# Editing a nanobody against D,D-heptose 1,7-bisphosphate phosphatase

The starting design was a 125-residue nanobody that sat across a patch of helix, strand and loop on D,D-heptose 1,7-bisphosphate phosphatase from Bacillota, gripping it mainly through CDR2 and CDR3.

Target sequence: MKVAFLDRDGTINLDYPDEKWKLIREPKMLEGSIEGMKFLLSKGYQIIILTNQYIIGDGIISIEQYYEFTNKLLECLKSNEIEILDIFFCPHSKSKNCDCCKPKTGMMKKVLEKYPEINLEKSFFLW

Starting nanobody, numbered sequentially: QVQLVESGGGVVQTGDSLMLSCTVSGHNARHYNVGWFRQTPRKQREFVAAIIPNSDLTIYGNSVKGRFTVSRDNAKNMVYLRMNSLKPEDTAVYFCAVNRNGFKNIKKPENFDYWGQGTQVTVSS

Modelled complex:
């Protein structure tokens, strides 16, 4: 199985300064992101999102706001015939020295545990 | 198919501790979200705690935060709910449940596909 590993914010949807995320309930898709993901699927890639969400741990958004945004993102993608294989996120605050915040490898380790069939040599990262 | 069996319920006194266990069987079940819910007669199921493998996040309901701890032992396919400083208002039937779709809100009972039978916890004053 070959996988395209995508960042969420600033890659798939518009990013914002941390404090602005309090007000954001749904994604604004970046120009070309839907077409890019359709192209990847047409080439036989699966898509996994790896995203740093330290604003959860920092208390800027709640876990409920995260799920609300995520569900709206997935609805938008599904309406465009795009299905994500999975999402991995790091919820820890910036002051927490966790192992999962990119560029650290903790999320990727969980991915490989869950999907041992991934061929990393045929896979790539976009963030 | 996923099967869930709760154990460890019983009658305890105010201030006691109790640990509930959930045996989770089935293909890939260790990778799904596991939630704990509780129910009293004539009330909706209340969210207690959850563990999310994709993020290592543990989440607690406001009424139990600081007193309850959820944990997982993947080698035994077990999820635990350690309940400390128990109060009479913690008296309920406790259920574990699995959310196979990792993207849905884990605090909502309607987003869980498989449920255990429940185990009674009774806290005497």
């Amino acid at each position: 199985m070959k996988v395209a590993f995508l960042d969420r914010d600033g890659t798939i949807n518009l990013d914002y300064p941390d404090e602005k995320w309090k007000l954001i309930r749904e994604p604004k898709m970046l120009e070309g992101s839907i077409e890019g993901m359709k192209f990847l699927l047409s080439k036989g890639y699966q898509i996994i999102i790896l995203t740093n969400q330290y604003i959860i741990g920092d208390g800027i958004i709640s876990i409920e706001q995260y799920y609300e945004f995520t569900n709206k993102l997935l609805e938008c993608l599904k309406s465009n015939e795009i299905e994500i294989l999975d999402i991995f996120f790091c919820p820890h605050s910036k002051s927490k020295n966790c192992d999962c915040c990119k560029p650290k490898t903790g999320m990727m380790k969980k991915v490989l545990e869950k999907y041992p069939e991934i061929n990393l040599e045929k896979s790539f990262f976009l963030w | 198919q996923v099967q869930l069996v709760e154990s460890g319920g019983g009658v305890v006194q105010t201030g006691d501790s109790l640990m509930l266990s959930c045996t989770v069987s089935g293909h890939n079940a260790r990778h799904y979200n596991v939630g704990w819910f509780r129910q009293t007669p004539r009330k909706q199921r209340e969210f207690v705690a959850a563990i999310i493998p994709n993020s290592d996040l543990t989440i607690y309901g406001n009424s139990v935060k600081g007193r309850f701890t959820v944990s997982r032992d993947n080698a035994k396919n077990m999820v635990y709910l350690r309940m400390n400083s128990l109060k009479p208002e913690d008296t309920a039937v406790y259920f574990c449940a699995v959310n196979r779709n990792g993207f849905k809100n884990i605090k909502k009972p309607e987003n869980f596909d498989y449920w255990g039978q429940g185990t009674q916890v009774t806290v005497s004053s």

CDR2 lay along the target's Asp86 to Phe89 strand and reached Ile63, Pro91, Lys110 and Lys114. CDR3 rested against the target's helical Glu64, Tyr67 and Leu74 and the start of that strand, while CDR1 touched Glu113 and Lys114. All structures and outcomes here come from computation, and no affinity was measured. Each mutant was built on and compared with the template, the best design up to that point.

## Asn54 to Gln and Ser55 to Leu

In the binder's CDR2, Asn54 hydrogen-bonded to the target's Asp86, Lys114 and Ile87 backbone and leaned on Phe88, while Ser55 lay against Phe89 and Pro91. Lengthening both was predicted to destabilize the complex severely. The mutant could not be placed reliably, perhaps because larger side chains crowded a closely fitted turn.

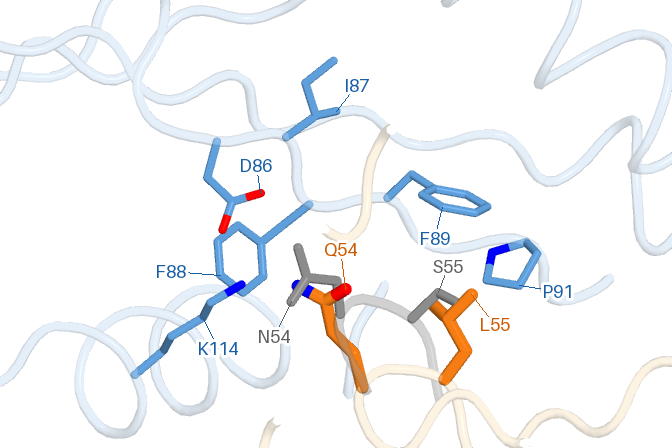
Asn54 to Gln and Ser55 to Leu near the target's Asp86 to Phe89, Pro91 and Lys114, with old side chains gray, new ones orange and target residues blue. The close-ups each come from a single predicted structure, whose polar contacts are dashed; a bond that most other predictions lack is treated as absent in the text.

## Asn105 to Tyr

Asn105, in CDR3, rested on the target's Tyr67. Tyrosine here was predicted to be neutral, and the template stayed. The ring kept Tyr67 and reached Glu64, but the binder's Ser55 lost Pro91 and Lys107 no longer nestled against Glu64, so gains and losses may have cancelled.

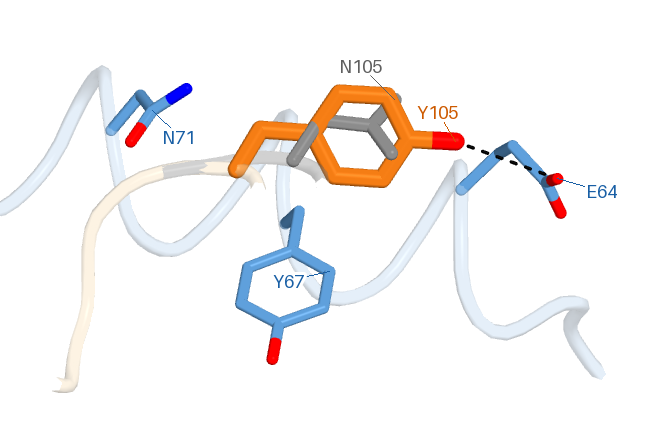
Asn105 to Tyr beside the target's Glu64, Tyr67 and Asn71.

## Ile106 to Val

The binder's Ile106 also pressed against the target's Tyr67. Predicted affinity increased with valine, and this mutant became the template. Valine only grazed Tyr67, and the binder's Asp56 drew back from close packing with Lys110. These lighter contacts do not explain the gain.

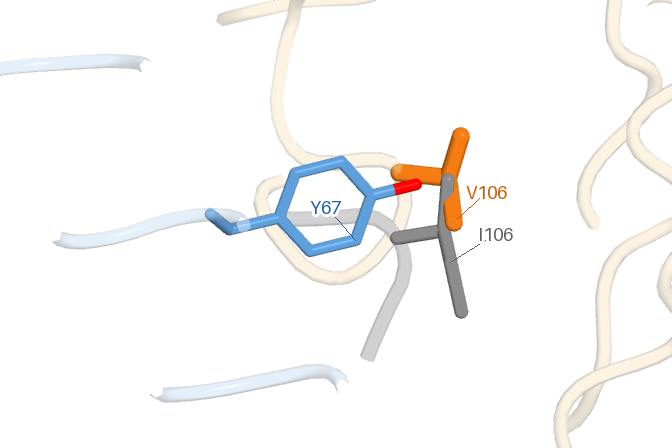
Ile106 to Val next to the target's Tyr67.

## Asn54 to Glu and Ser55 to Tyr

The binder's Asn54 still held its hydrogen bonds, and Ser55 still met the target's Phe89 and Pro91. This pair was predicted to be strongly deleterious. No dependable pose emerged. An acid near the target's Asp86 or a bulky ring in the turn could each have been responsible.

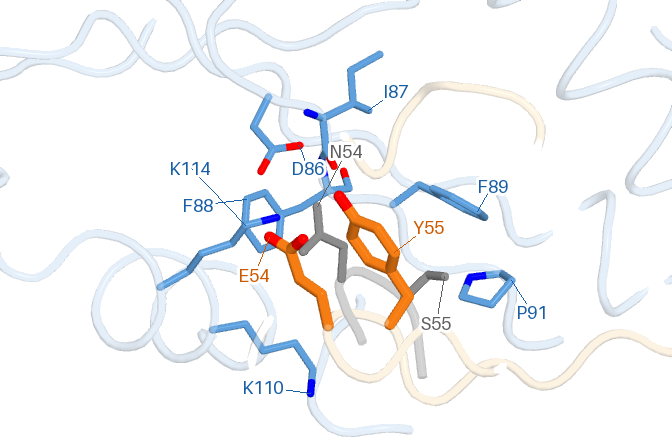
Asn54 to Glu and Ser55 to Tyr, laid onto the earlier design's pose, near the target's Asp86 to Phe89, Pro91, Lys110 and Lys114.

## Asn54 to Tyr and Val106 to Ile

Tyrosine replaced the hydrogen-bonding Asn54, and Val106, which skimmed the target's Tyr67, reverted to isoleucine. Predicted affinity fell sharply. Tyr54 lay against Phe88, Phe89 and Lys110 and bonded to the Phe89 backbone, while the binder's Ser55 traded Phe89 for a backbone hydrogen bond to His92. Ile106 regained its Tyr67 contact. Losing asparagine's bonds probably hurt, although the reversion also undid a favorable edit.

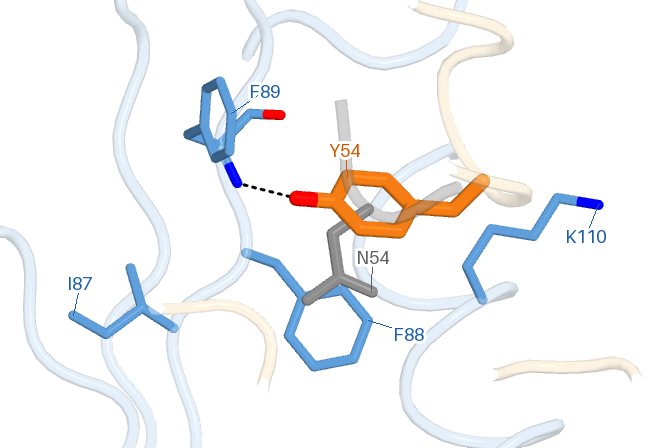
Asn54 to Tyr, with the old binder laid onto the new pose, near the target's Ile87, Phe88, Phe89 and Lys110.

## Ile59 to Arg and Asn105 to Leu

In the template, Ile59 of CDR2 brushed the target's Ile63 and Tyr67, and Asn105 sat on Tyr67. Together the edits were predicted to destabilize the complex greatly, leaving its geometry uncertain. Arginine may have suited those hydrophobic neighbors poorly, but neither edit was tried alone.

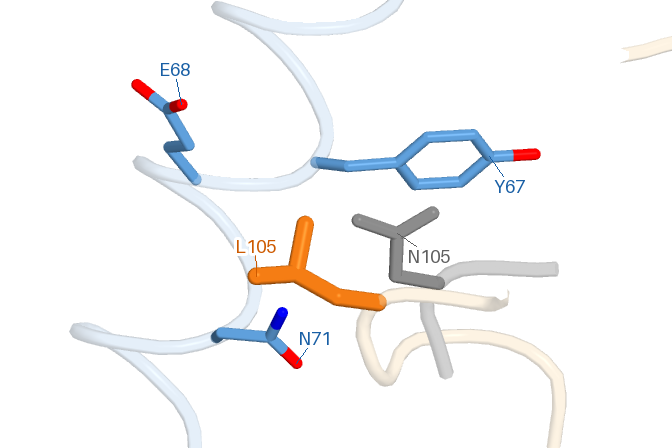
Asn105 to Leu near the target's Tyr67, Glu68 and Asn71.

## Asn28 to Gly and Asn54 to Ala

Asn28, in CDR1, hydrogen-bonded to the backbone of the target's Lys114, whose side chain was among the partners of the binder's Asn54. Removing both amides decreased predicted affinity. Gly28 made no lasting contact, and Ala54 kept only Phe88. The binder's Pro53 gained a backbone hydrogen bond to Lys110, while Ser55 lost Phe89. The missing polar bonds were the likely cost.

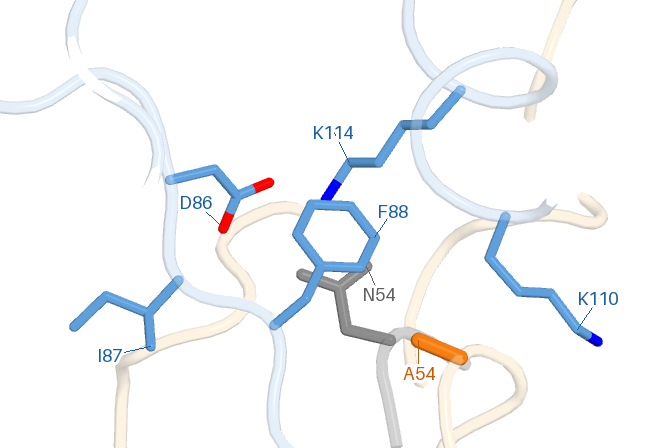
Asn54 to Ala among the target's Asp86, Ile87, Phe88, Lys110 and Lys114.

## Ser55 to Thr and Val106 to Ala

The binder's Ser55 fitted against the target's Phe89 and Pro91, and Val106 lightly touched Tyr67. These modest edits were predicted to be highly deleterious. Ala106 still grazed Tyr67, but Thr55 kept only Pro91. The binder's Asn54 met Lys110 and lost its bonds to Asp86 and Ile87, and His31 lost one to the Glu113 backbone. Threonine's branch may have displaced the turn, though alanine's share is unknown.

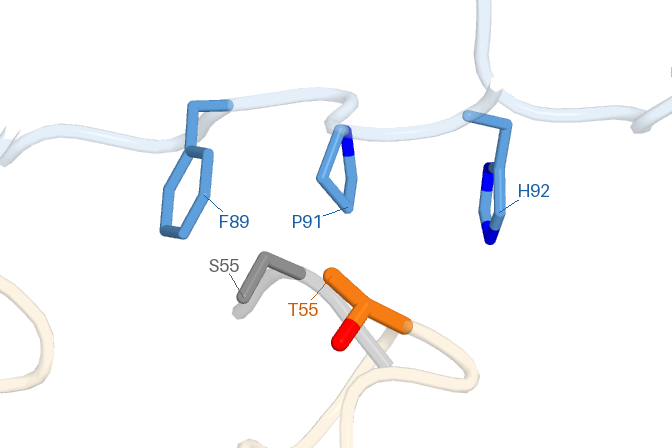
Ser55 to Thr beside the target's Phe89, Pro91 and His92.

## Gly102 to Phe and Lys107 to Leu

In CDR3, the Gly102 backbone hydrogen-bonded to the target's Asp86, and Lys107 formed a salt bridge with Glu64. The double edit was predicted to stabilize the complex, and both changes entered the template.

Phe102 settled against the target's Leu74, Ile84, Leu85, Asp86 and Ile87, and Leu107 lay against Glu64. The binder's Phe103 ceded Asp86 and Ile87 but gained a backbone hydrogen bond to Asn71. Its Asp56 closed on Lys110 again, while His31 lost its Glu113 bond. Covering a largely hydrophobic patch plausibly outweighed the lost polar contacts, although the two edits were never separated.

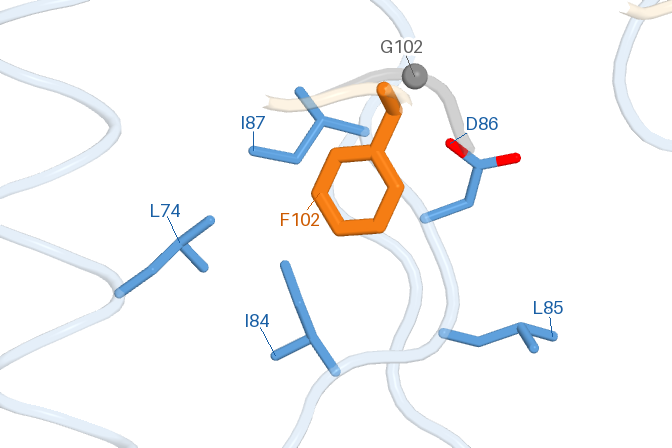
Gly102 to Phe against the target's Leu74 and Ile84 to Ile87.

## Arg30 to Ser

Arg30, in CDR1, had no persistent contact with the target. With serine, predicted affinity dropped steeply. Ser30 made no lasting contact either, so the interface offers no explanation, though an effect on loop shape or overall charge is possible.

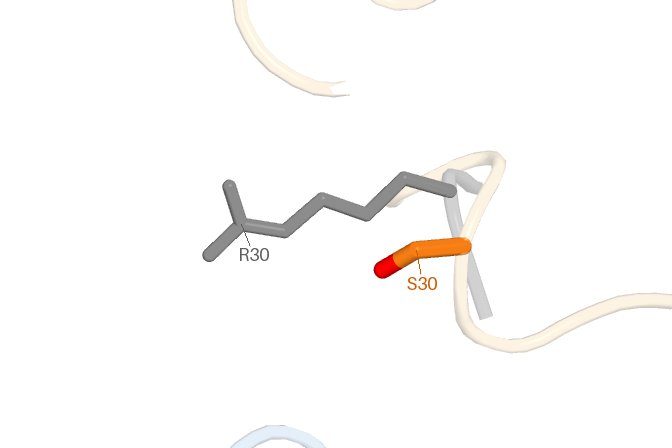
Arg30 to Ser, with no target residue close enough to draw.

## Arg30 to Ser and Leu57 to Tyr

The same serine edit was paired with one at Leu57, which sat in CDR2 against the target's Ile63, Phe89 and Pro91. The combination was predicted to destabilize the complex markedly. Ser30 stayed clear of the target, Tyr57 retained only Pro91, and the binder's Phe102 lost Leu85. Because serine alone had been so costly, this mutant said little about tyrosine.

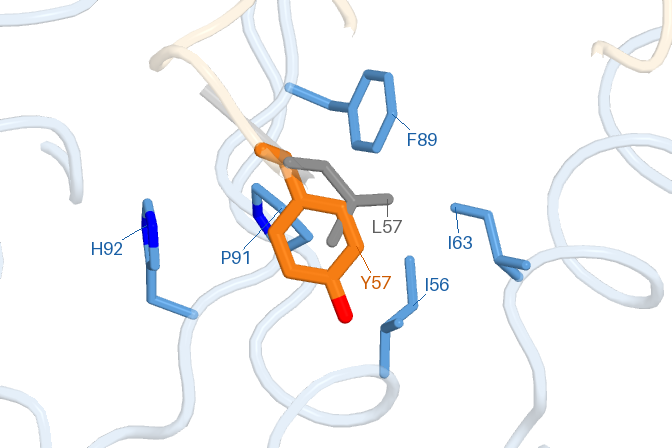
Leu57 to Tyr near the target's Ile56, Ile63, Phe89, Pro91 and His92.

## Leu57 to Tyr

Here the binder kept Arg30, and only Leu57 changed, at its seat on the target's Ile63, Phe89 and Pro91. Tyrosine by itself was predicted to be strongly deleterious. It touched the target's Ile56 and Pro91 but lost Ile63 and Phe89, suggesting that a long, polar-tipped ring could not occupy leucine's hydrophobic niche.

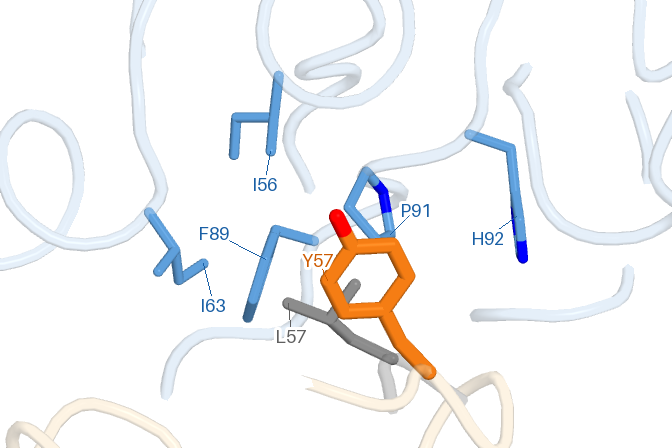
Leu57 to Tyr on its own, beside the target's Ile56, Ile63, Phe89, Pro91 and His92.

## Leu57 to Phe

Phenylalanine, which lacks that hydroxyl, next replaced the binder's Leu57 in the same niche. Predicted affinity decreased, though less than with tyrosine. Phe57 held the target's Ile63 and Pro91 and added Ile56, but still missed Phe89. Both ring shape and the hydroxyl therefore seemed to carry a cost.

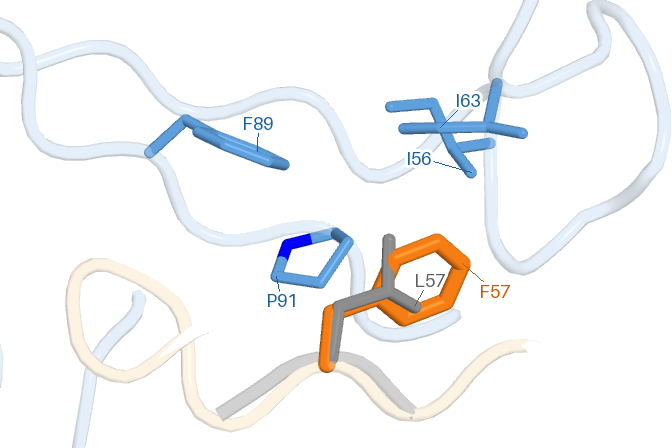
Leu57 to Phe among the target's Ile56, Ile63, Phe89 and Pro91.

## His31 to Thr and Phe103 to Tyr

The binder's His31 leaned on the target's Lys114, while Phe103 touched Leu74 and bonded through its backbone to Asn71. This mutant was predicted to destabilize the complex. Both new residues kept those contacts, and the binder's Asn54 even added a main-chain hydrogen bond with Phe89, so the contacts leave the decline unexplained.

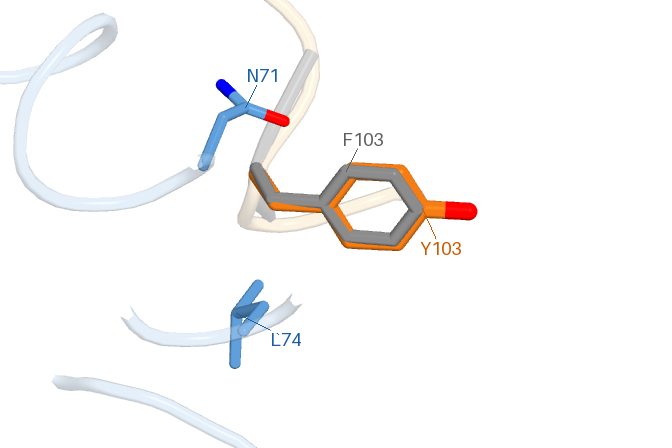
Phe103 to Tyr beside the target's Asn71 and Leu74.

## Lys104 to Leu

Lys104, in CDR3, made only glancing contact with the target's Tyr67. Leucine was predicted to be deleterious. Its contact was equally faint, so it may simply have placed a hydrophobic group where there was little to bury it against.

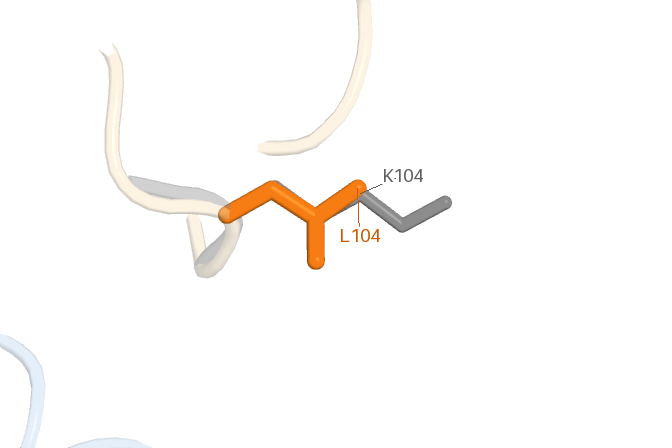
Lys104 to Leu, with no target residue near enough to show.

## Lys104 to Arg

Arginine preserved the charge of the binder's Lys104, at the fringe of the target's Tyr67. Predicted affinity plunged, and no trustworthy pose was found. Positive charge alone was apparently insufficient, and lysine's sparse contacts do not reveal why it was preferred.

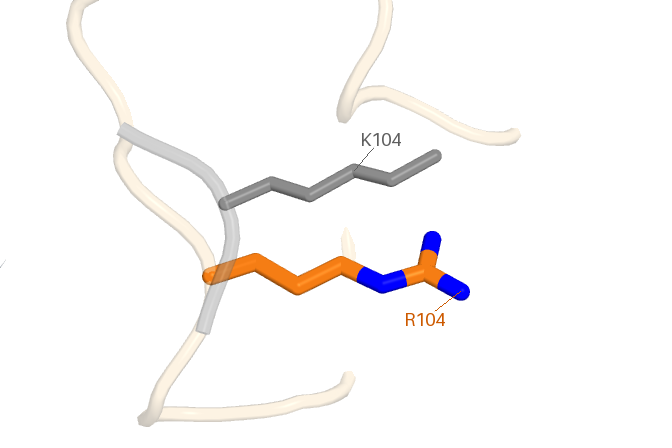
Lys104 to Arg, with no target residue within drawing range.

## Arg30 to Ser and Pro53 to Ala

The binder's Arg30 had no stable partner on the target, and Pro53, in CDR2, just reached Lys110. Replacing both was predicted to be severely deleterious, and the binding mode became uncertain. Losing proline might have loosened the turn, but the serine edit alone had already caused a large drop.

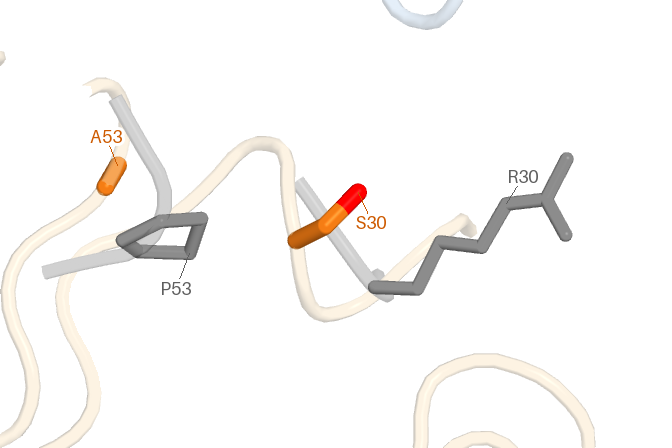
Pro53 to Ala and Arg30 to Ser, with no target residue close enough to appear.

## Asn54 to Phe and Phe102 to Lys

The binder's Asn54 bonded to the target's Asp86, Ile87 and Lys114, and Phe102 covered the patch around Leu74 and Ile84. The edits were predicted to destabilize the complex profoundly. No credible pose remained, probably because a polar site received a nonpolar ring while a hydrophobic site received a charge.

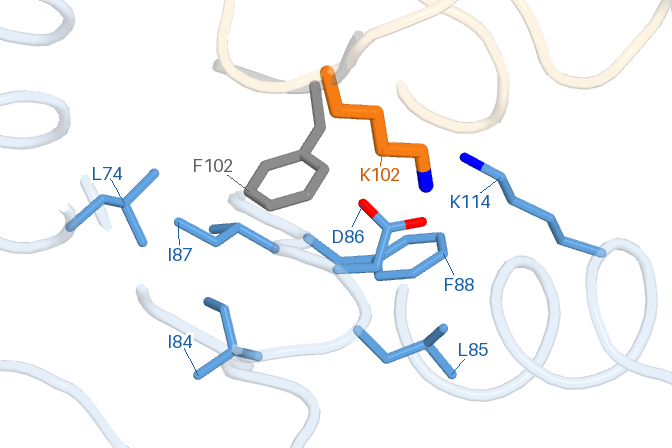
Asn54 to Phe and Phe102 to Lys, laid onto the earlier design's pose, near the target's Leu74, Ile84 to Phe88 and Lys114.

## The final design

The best design carried Gly102 to Phe, Ile106 to Val and Lys107 to Leu, all in CDR3. Its interface was modelled with confidence, and its predicted affinity was far above that of the start.

Final sequence: QVQLVESGGGVVQTGDSLMLSCTVSGHNARHYNVGWFRQTPRKQREFVAAIIPNSDLTIYGNSVKGRFTVSRDNAKNMVYLRMNSLKPEDTAVYFCAVNRNFFKNVLKPENFDYWGQGTQVTVSS

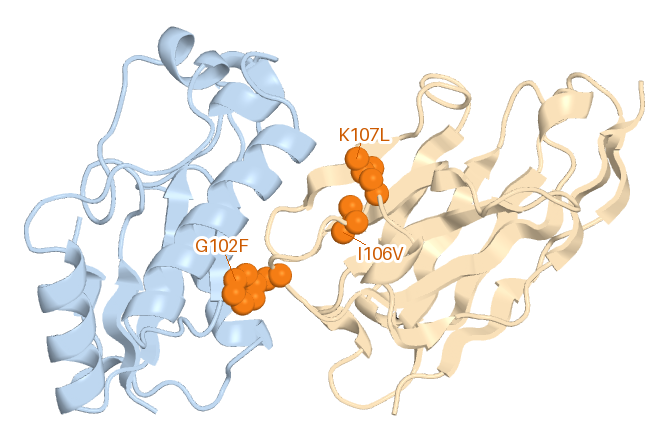
The final complex, with the target pale blue, the binder pale orange and side chains that differ from the start as orange spheres.

## What this target wants from a binder

The predictions favored a compact, polar CDR2 turn against the target's strand, flanked by hydrophobic contacts. At binder position 54 they favored asparagine, bonding to the target's Asp86, Lys114 and Ile87 backbone, and at 55 a small serine against Phe89 and Pro91, although both positions were only changed in double mutants. The binder's Asp56 supplied a salt bridge to Lys110 and Ile59 touched Ile63, while position 57 preferred leucine to either aromatic tried.

In CDR3, the favored design laid Phe102 over the target's Leu74 and Ile84 to Ile87, with Phe103 alongside and Leu107 against Glu64. Binder position 105 accepted asparagine or tyrosine on Tyr67, and 106 preferred valine to isoleucine.

The predictions argued against enlarging the CDR2 turn, removing its hydrogen bonds or putting a ring at binder position 57. They also favored keeping the binder's Arg30 and Lys104, which mattered despite making little or no contact with the target.